# Fitting a Minibinder to an Archaeal HTH Protein

How can a small protein cover a surface where oily side chains lie among charged ones? Burying nonpolar groups is favorable, but burying a charge without a partner is costly. This site belongs to an HTH iclR-type domain-containing protein from Candidatus Lokiarchaeota archaeon. Every structure and outcome here is computed, and none is measured.

Target sequence: MCANERIDYKLEILSILEDNPFGLTITEISDKTGFHRNTVSKYVSILEAEGLLNKRKISAARLYFSKKRKKLRKNLVVNFIQALLGAIKEKFPNEREAIKDIGRNILLDFDFPIGNLYLDEFKKAKKSKDISPKLKLFKEFYNAFDFFQDDLEISIIKLNNNKITYRISGSEFLEPKGKYLYFYYIACGITEATYLNNLNLEIECNVENLHLTGNPKENFIDITLKTQK

Starting binder: MDLRRILRMLFRFAFEFFDKFPDADDDELYELFSVLDSILDAFPKHRKNSSDSDDFDSFVDEAEDRFESFFARLEARRR

Backbone model:
């Protein structure tokens, strides 16, 4: 007679979340664990109260993240990316277009994880005949892309029929000397590829303005998405 | 054009590393950075001393060999 093993719902949910650093909904956790949605909801609430999870509302969805694993991996990856971008900028300071092209090709070279929820939002926007709802998706996409930042602020400062300008502040990549500015040129390239691949929409995504001072609260970068027609 | 190809190669190396070793620690990430930085340092010197595309292909081959050697050493240590 085999000994019965007890299901540790909390451990299984934490394990799934640690393997999915971009976050999961209650339904996705339910699908991956095989646990009923009500059971997942119950234990997610317990884990959140115990301080072991974070939640974040992105678009209409509520995503849950493991605090321990997300925090550790984020710092290591950010530090490495900053070191590499800093070295590239130091050695090749005037290669903005080459850097942007890297971003355009990242999705061809990898399954870069933008999350299933953002694919769904892109599918919904694809059904719209209007351009403006499509251009507004950048804020939600960029939040997912730069999820390393807890205090990131993205606001719309210009909008018309074929163009939107976003102001971004609070990013760890906006340091006063501009060492990591190539991050944003890569992000522009990724954005162009994402819109083409998911919306069949050709856009130009460019850094339009940059404001860097010794006061981090004043620092911002303006990114413009523009359609051809 | 040559710079775009070198930079794409370096980012490809980095993503291949993260795909294979998602639990890399600080020391392993520093080793990766050191390999990539050495390639970045060597590229301007190579371009200065060469004027044809065969020399660039040789540079790319040497960079690939350095990265593959690094990968093999890390895999051996992790067994």
């Amino acid at each position: 007679m085999c000994a019965n093993e007890r299901i540790d719902y909390k451990l299984e949910i934490l394990s799934i979340l640690e393997d999915n650093p971009f976050g999961l909904t209650i339904t996705e956790i339910s699908d991956k664990t095989g646990f009923h949605r009500n059971t997942v909801s119950k234990y997610v609430s317990i884990l959140e109260a115990e301080g072991l999870l974070n939640k974040r509302k992105i678009s209409a969805a509520r995503l849950y993240f493991s605090k321990k694993r997300k925090k550790l991996r984020k710092n290591l990856v950010v530090n490495f990316i900053q070191a590499l971008l800093g070295a590239i900028k130091e050695k090749f300071p005037n290669e903005r277009e080459a850097i942007k092209d890297i971003g355009r090709n990242i999705l061809l070279d990898f399954d870069f994880p933008i999350g299933n929820l953002y694919l769904d939002e892109f599918k919904k926007a694809k059904k719209s005949k209007d351009i403006s709802p499509k251009l507004k998706l950048f804020k939600e996409f960029y939040n997912a892309f730069d999820f390393f930042q807890d205090d990131l602020e993205i606001s719309i400062i210009k909008l018309n029929n074929n163009k939107i300008t976003y102001r971004i502040s609070g990013s760890e990549f906006l340091e006063p000397k501009g060492k990591y500015l190539y991050f944003y040129y890569i992000a522009c390239g990724i954005t162009e590829a994402t819109y083409l691949n998911n919306l069949n929409l050709e856009i130009e995504c460019n850094v339009e303005n940059l404001h860097l001072t010794g006061n981090p609260k004043e620092n911002f970068i303006d990114i413009t998405l523009k359609t051809q027609k | 054009m040559d710079l775009r190809r070198i930079l794409r190669m370096l980012f490809r190396f980095a993503f291949e590393f993260f795909d294979k070793f998602p639990d890399a620690d600080d020391d392993e990430l520093y080793e990766l950075f050191s390999v990539l930085d050495s390639i970045l340092d060597a590229f301007p010197k190579h371009r200065k001393n060469s004027s044809d595309s065969d020399d660039f292909d040789s540079f790319v081959d040497e960079a690939e060999d350095r990265f593959e050697s690094f990968f093999a050493r890390l895999e051996a240590r992790r067994r």

The 79-residue binder meets the target through helices 1 and 2. Each trial edits the baseline, the best design so far. Target residues are labelled as such; all others are the binder's.

## Trial 1

Problem: What is the expected affinity change for D37E, in helix 2?

Solution: A decrease. D37 forms a salt bridge with target K91, whereas E37 finds no lasting partner. The charge is unchanged, so the extra length probably misplaces it. A new bridge from R4 to target D101 does not compensate.

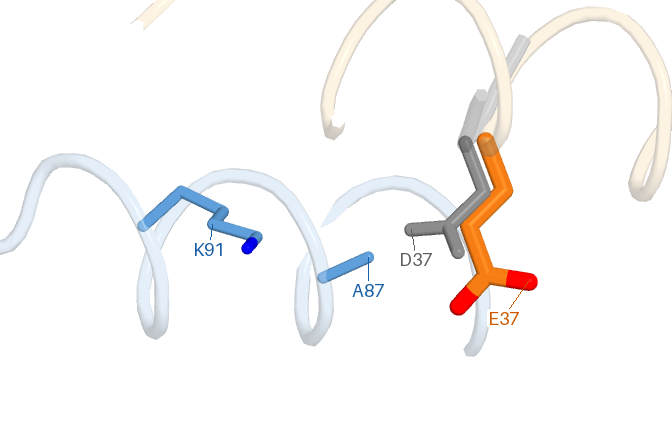
D37E near target A87 and K91, with the old side chain gray, the new one orange and target residues blue. In every panel, a dashed line is a polar contact in that particular model; the text follows the consensus of the predictions, so the two can differ.

## Trial 2

Problem: True or false: R8P, in helix 1, is predicted to favor binding.

Solution: False; it is predicted to disfavor binding. R8 rests against target N105, while P8 meets target I102. F15 also loses target I106, and P44 loses target F92. Proline lacks a backbone NH and may strain the helix.

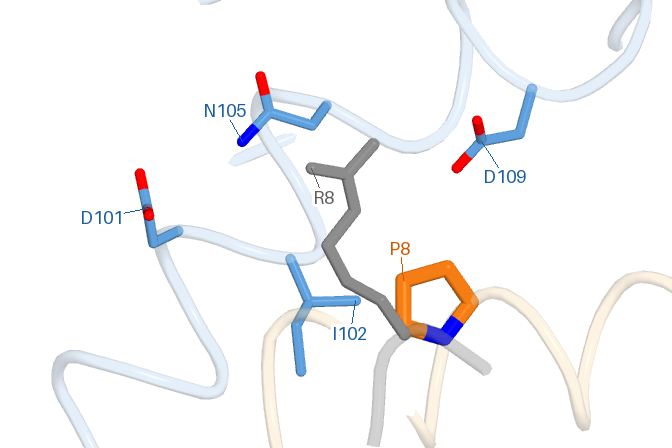
R8P with target D101, I102, N105 and D109.

## Trial 3

Problem: With F15Y in helix 1, is the binder predicted to hold on as well as before?

Solution: Yes, and even better. F15 lies against target I106, F110 and F112. Y15 keeps only F110 of these, but hydrogen-bonds to the backbone of target D111. A ring with a polar tip seems to suit this loop. F15Y joins the baseline.

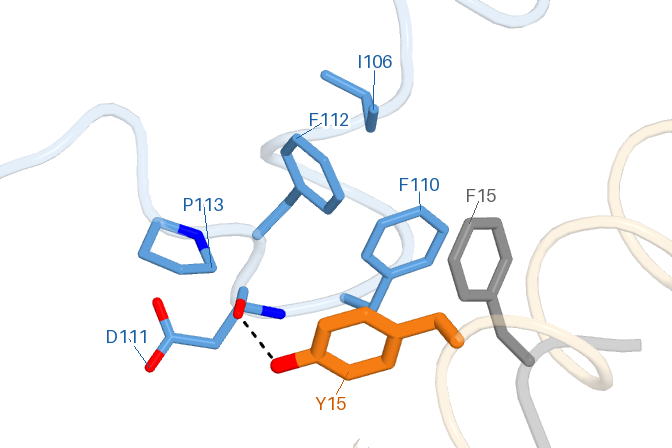
F15Y with target I106, F110, D111, F112 and P113.

## Trial 4

Problem: Do Y15G, D27S and L74F together improve predicted binding?

Solution: No, they are a predicted regression. G15 gives up the ring and hydrogen bond, merely grazing target D109 and F110. Positions 27 (helix 2) and 74 (helix 3) stay clear of the target. Y15G is the likeliest cause, though it is not tested alone.

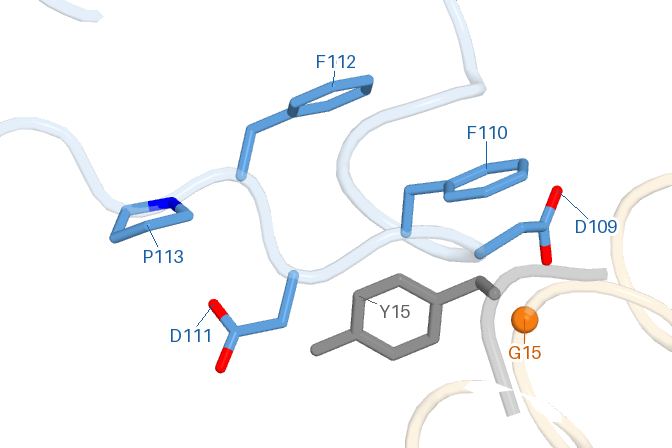
Y15G with target D109, F110, D111, F112 and P113.

## Trial 5

Problem: Claim: the loop variant D23M and the baseline have about equal predicted affinity. True or false?

Solution: False; the variant is predicted to bind far worse. D23 has no stable target contact, M23 only brushes target R73, and the binder shifts. Aspartate may help shape the loop between the helices, but the contacts do not explain so large a loss.

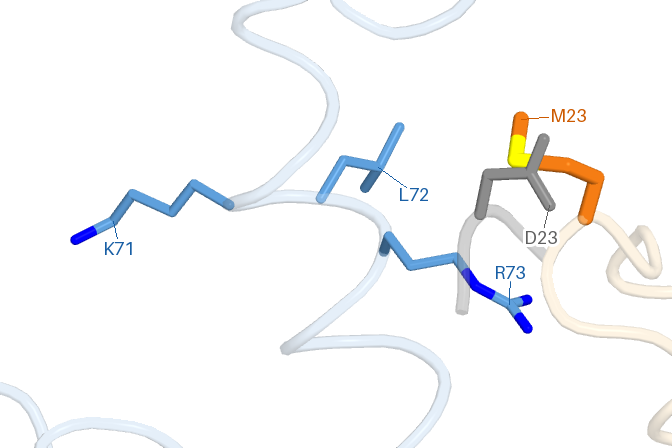
D23M with target K71, L72 and R73.

## Trial 6

Problem: What affinity change is expected from R4V, F17A and K20R, all in helix 1?

Solution: None to speak of. V4 loses the salt bridge to target D101 but still touches that residue and target A98. Positions 17 and 20 contact the target in neither form. The bridge looks dispensable, and the baseline stands.

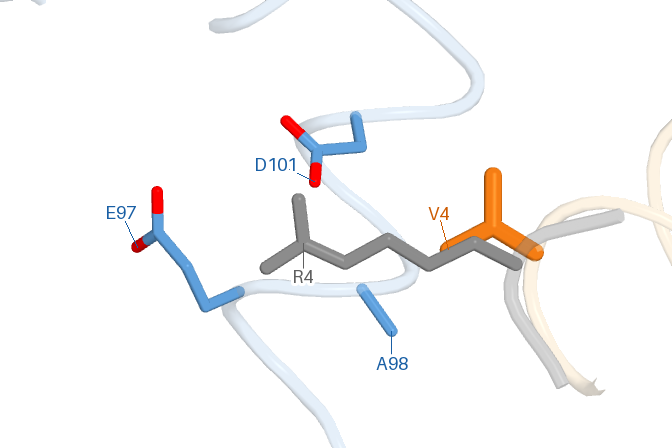
R4V with target E97, A98 and D101.

## Trial 7

Problem: True or false: combining F11N, L32F and D37A would favor binding in the model.

Solution: False; predicted binding is far worse, and the binder cannot be placed reliably. In the baseline, F11 nestles among target L84, L85, I88, I102 and I186, L32 meets target F80, and D37 pairs with target K91. Polar asparagine plausibly suits that oily pocket poorly, but any of the edits could contribute.

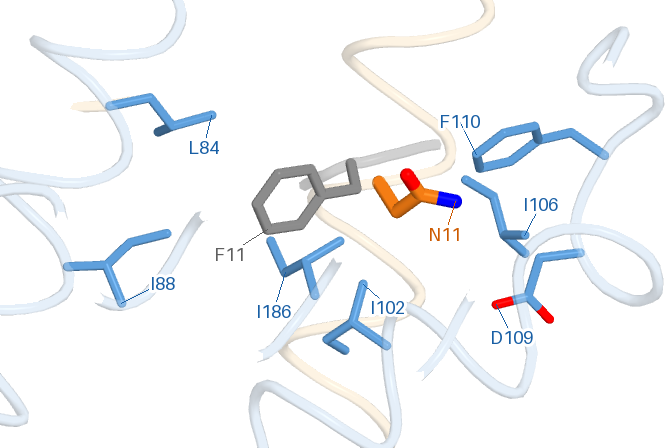
F11N, laid onto the baseline's pose, with target L84, I88, I102 and I186.

## Trial 8

Problem: Is the L3F, L7A, L36I variant expected to hold the target as well as the baseline?

Solution: No, its predicted hold is much weaker. F3 adds target I88, A98 and I99 to the F92 and E95 that L3 touches, and I36 adds target F80 to L84. However, A7 loses target I88 and scarcely reaches I102, and the bridge from D37 to target K91 disappears. The added bulk may fail to fill the space L7 leaves.

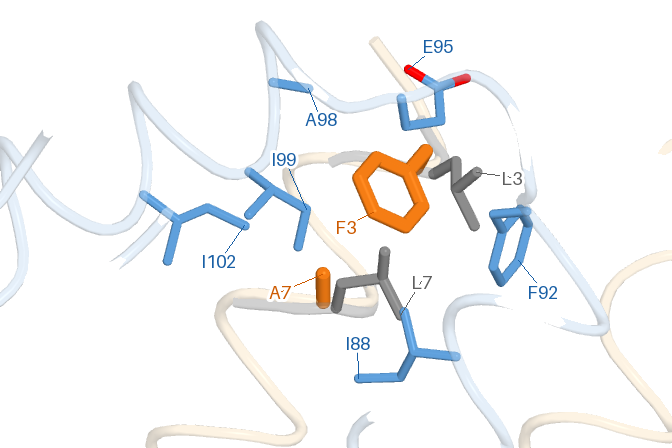
L3F and L7A with target I88, F92 and I102, the old binder laid onto the new pose.

## Trial 9

Problem: Does the L3V, F18Q, D25W variant represent a predicted improvement in binding?

Solution: No, a large predicted regression, with a different pose. Position 3 leaves target F92 and E95 for target L72, and position 18 loses target F80. Loop position 25 has no partner either way. Weakening both ends of helix 1 may unseat it.

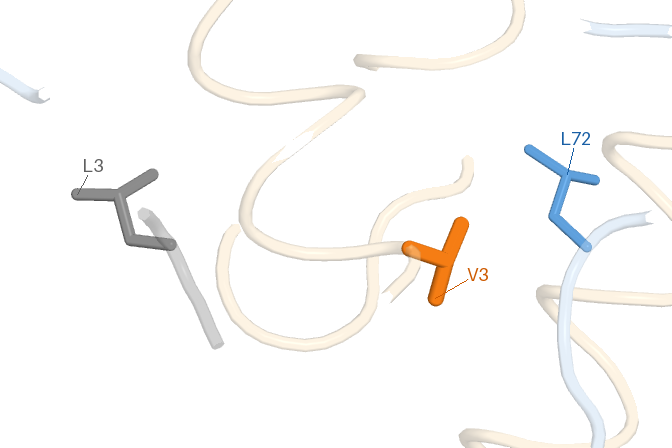
L3V with target L72, the old binder laid onto the new pose.

## Trial 10

Problem: Claim: D41S, in helix 2, leaves predicted binding about the same. True or false?

Solution: False; predicted binding is worse. D41 forms a salt bridge with target K91, which the shorter, neutral serine hardly reaches. This lysine appears to reward acids at both 37 and 41.

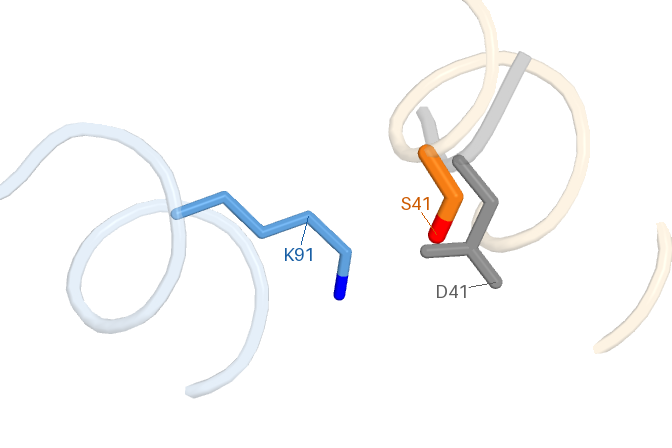
D41S with target K91.

## Trial 11

Problem: What is the expected affinity change for Y15E, L32A and D41E together?

Solution: A large decrease. E15 still touches target F110 but loses the hydrogen bond to target D111, an acid that may repel it. A32 keeps target F80 with a smaller side chain, and E41 keeps the bridge to target K91. F33 loses target L84 and A87. No single edit can be blamed.

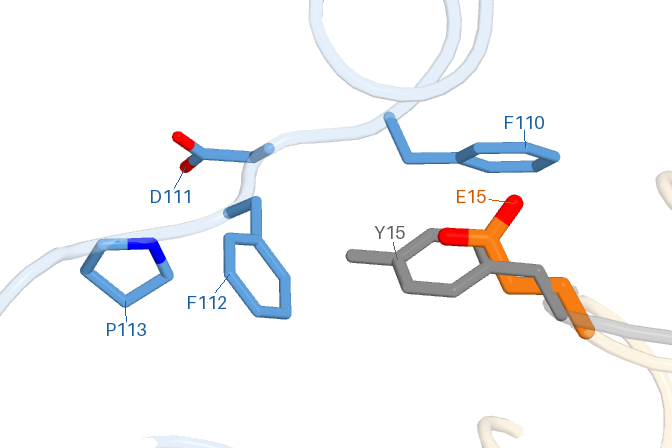
Y15E with target F110, D111, F112 and P113.

## Trial 12

Problem: True or false: P44A, R73K and R77E together are predicted to favor binding.

Solution: True. Like P44, A44 touches target F92, while binder positions 73 and 77, in helix 3, stay off the interface. L40 gains target A87, and R47 forms a salt bridge with target E95. Removing proline may let helix 2 settle, but no edit is isolated. All three enter the baseline.

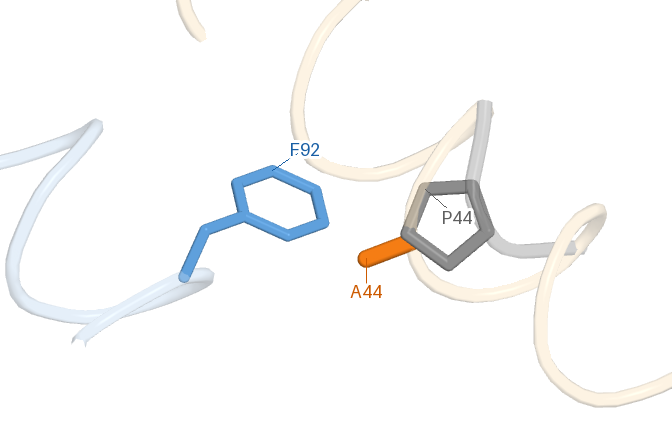
P44A with target F92.

## Trial 13

Problem: With A14F in helix 1, does the binder hold on as well in the prediction?

Solution: No, its predicted hold is far weaker. A14 just grazes target F80, whereas F14 presses against target F80 and I81. Meanwhile F18 loses target F80, R12 loses target F110 and L40 loses target A87. The ring probably wedges the surfaces apart.

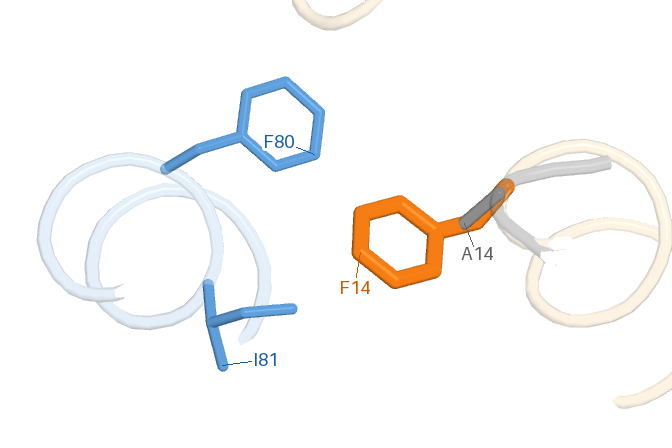
A14F with target F80 and I81.

## Trial 14

Problem: Does D26A, early in helix 2, improve predicted binding?

Solution: No; predicted binding is neither better nor worse. D26 leans on target L76, which A26 only skims, and L36 picks up target F80. An acid against leucine probably offers little to lose. The baseline stays.

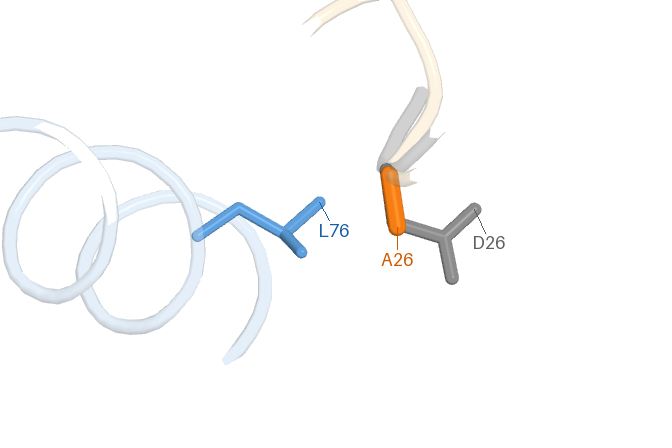
D26A with target L76.

## Trial 15

Problem: Claim: the L3A, D26E, L32E variant and the baseline are predicted to bind about equally. True or false?

Solution: False; the variant is predicted to bind far worse. The pose shifts, and the edited positions lose their target partners: F92 and E95 for position 3, L76 for 26 and F80 for 32. Shrinking one leucine and putting a charge in place of another could both erode the nonpolar contact.

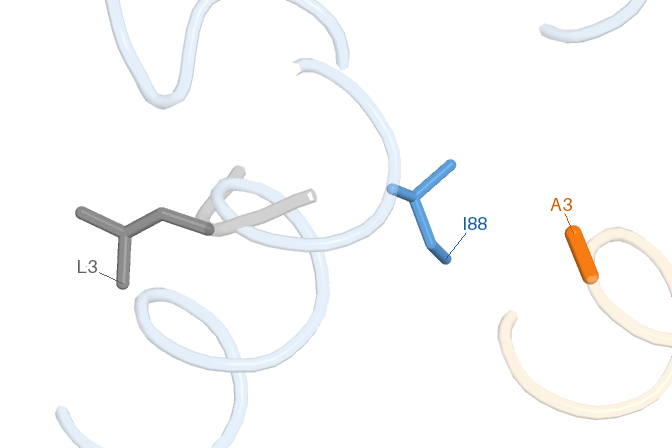
L3A with target I88, the old binder laid onto the new pose.

## Trial 16

Problem: What affinity change is expected from F33K, L40M and F43Y, all in helix 2?

Solution: A decrease. K33 keeps target F80, A83 and L84 but loses A87. M40 trades target A87 for F92, and Y43 stays against target F92. The bridge from D37 to target K91 disappears. Lysine on an oily patch is a plausible cause, though not an isolated one.

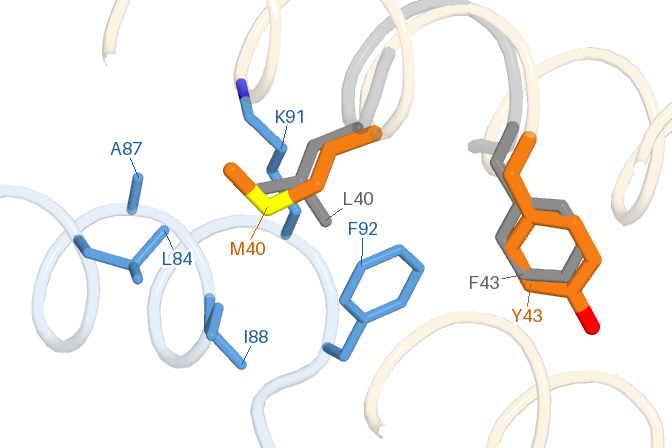
L40M and F43Y with target A87, I88, K91 and F92.

## Trial 17

Problem: True or false: F43W, in helix 2, is predicted to favor binding.

Solution: False; it is predicted to disfavor binding. Either ring meets target F92. F11 gains target I106, but R8 loses target I102 and F18 loses target V77. The larger ring may nudge helix 1 out of position.

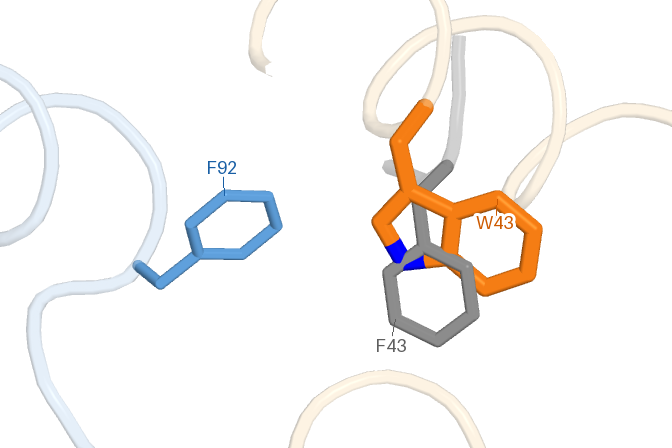
F43W with target F92.

## Trial 18

Problem: Is the R4V, D57Q, R79Q variant expected to hold on as well as before?

Solution: Yes, about as well in the prediction. V4 again keeps target A98 and D101 without the salt bridge, and R12 loses target F110. Positions 57 (helix 3) and 79 (the tail) lie off the interface. These edits are not carried forward.

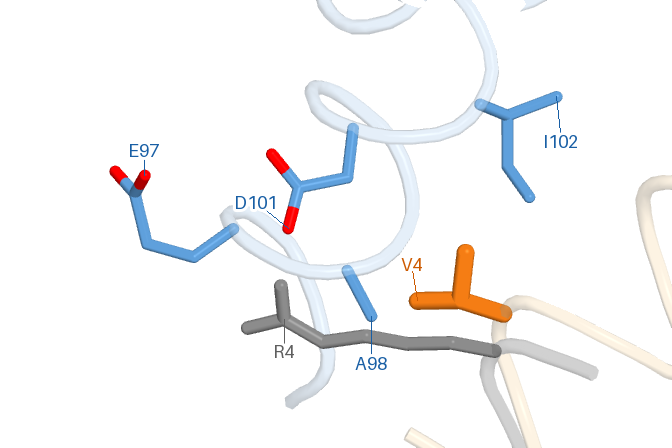
R4V with target E97, A98, D101 and I102.

## What this target wants from a binder

The best design comes from trial 12 and carries F15Y, P44A, R73K and R77E. Its interface is modelled confidently, and it is predicted to bind better than the starting design.

Final binder: MDLRRILRMLFRFAYEFFDKFPDADDDELYELFSVLDSILDAFAKHRKNSSDSDDFDSFVDEAEDRFESFFAKLEAERR

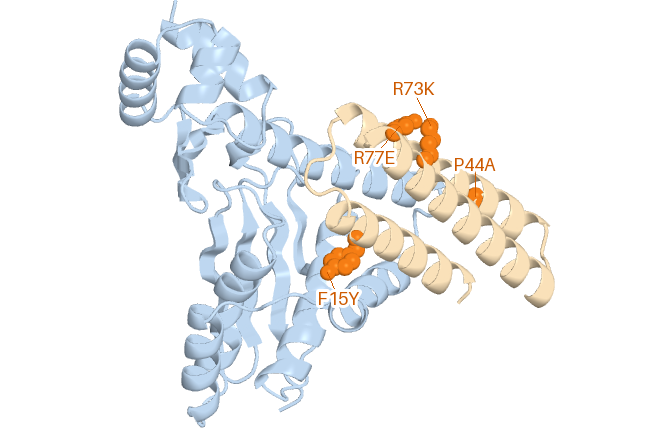
The final complex, with the target pale blue, the binder pale orange and side chains that differ from the start as orange spheres.

The predictions favor a continuous nonpolar face. L7 and F11 cover target I88 and I102; F18, L32, F33 and L36 cover the stretch around target F80 and L84; and L3, L40 and F43 gather around target I88 and F92. Most of these positions are edited only in combination, so their individual shares are uncertain.

At the edges, the predictions favor aspartate at 37 and an acid at 41, both facing target K91. Tyrosine is preferred at 15, beside target F110, although its hydrogen bond is not evident in the final model. Alanine at 44 is favored as part of a group, while positions 4 and 26 appear to tolerate smaller, neutral side chains.

The predictions argue against proline at 8, methionine in place of D23, polar or shrunken residues in the nonpolar face, and extra bulk at 14 or 43.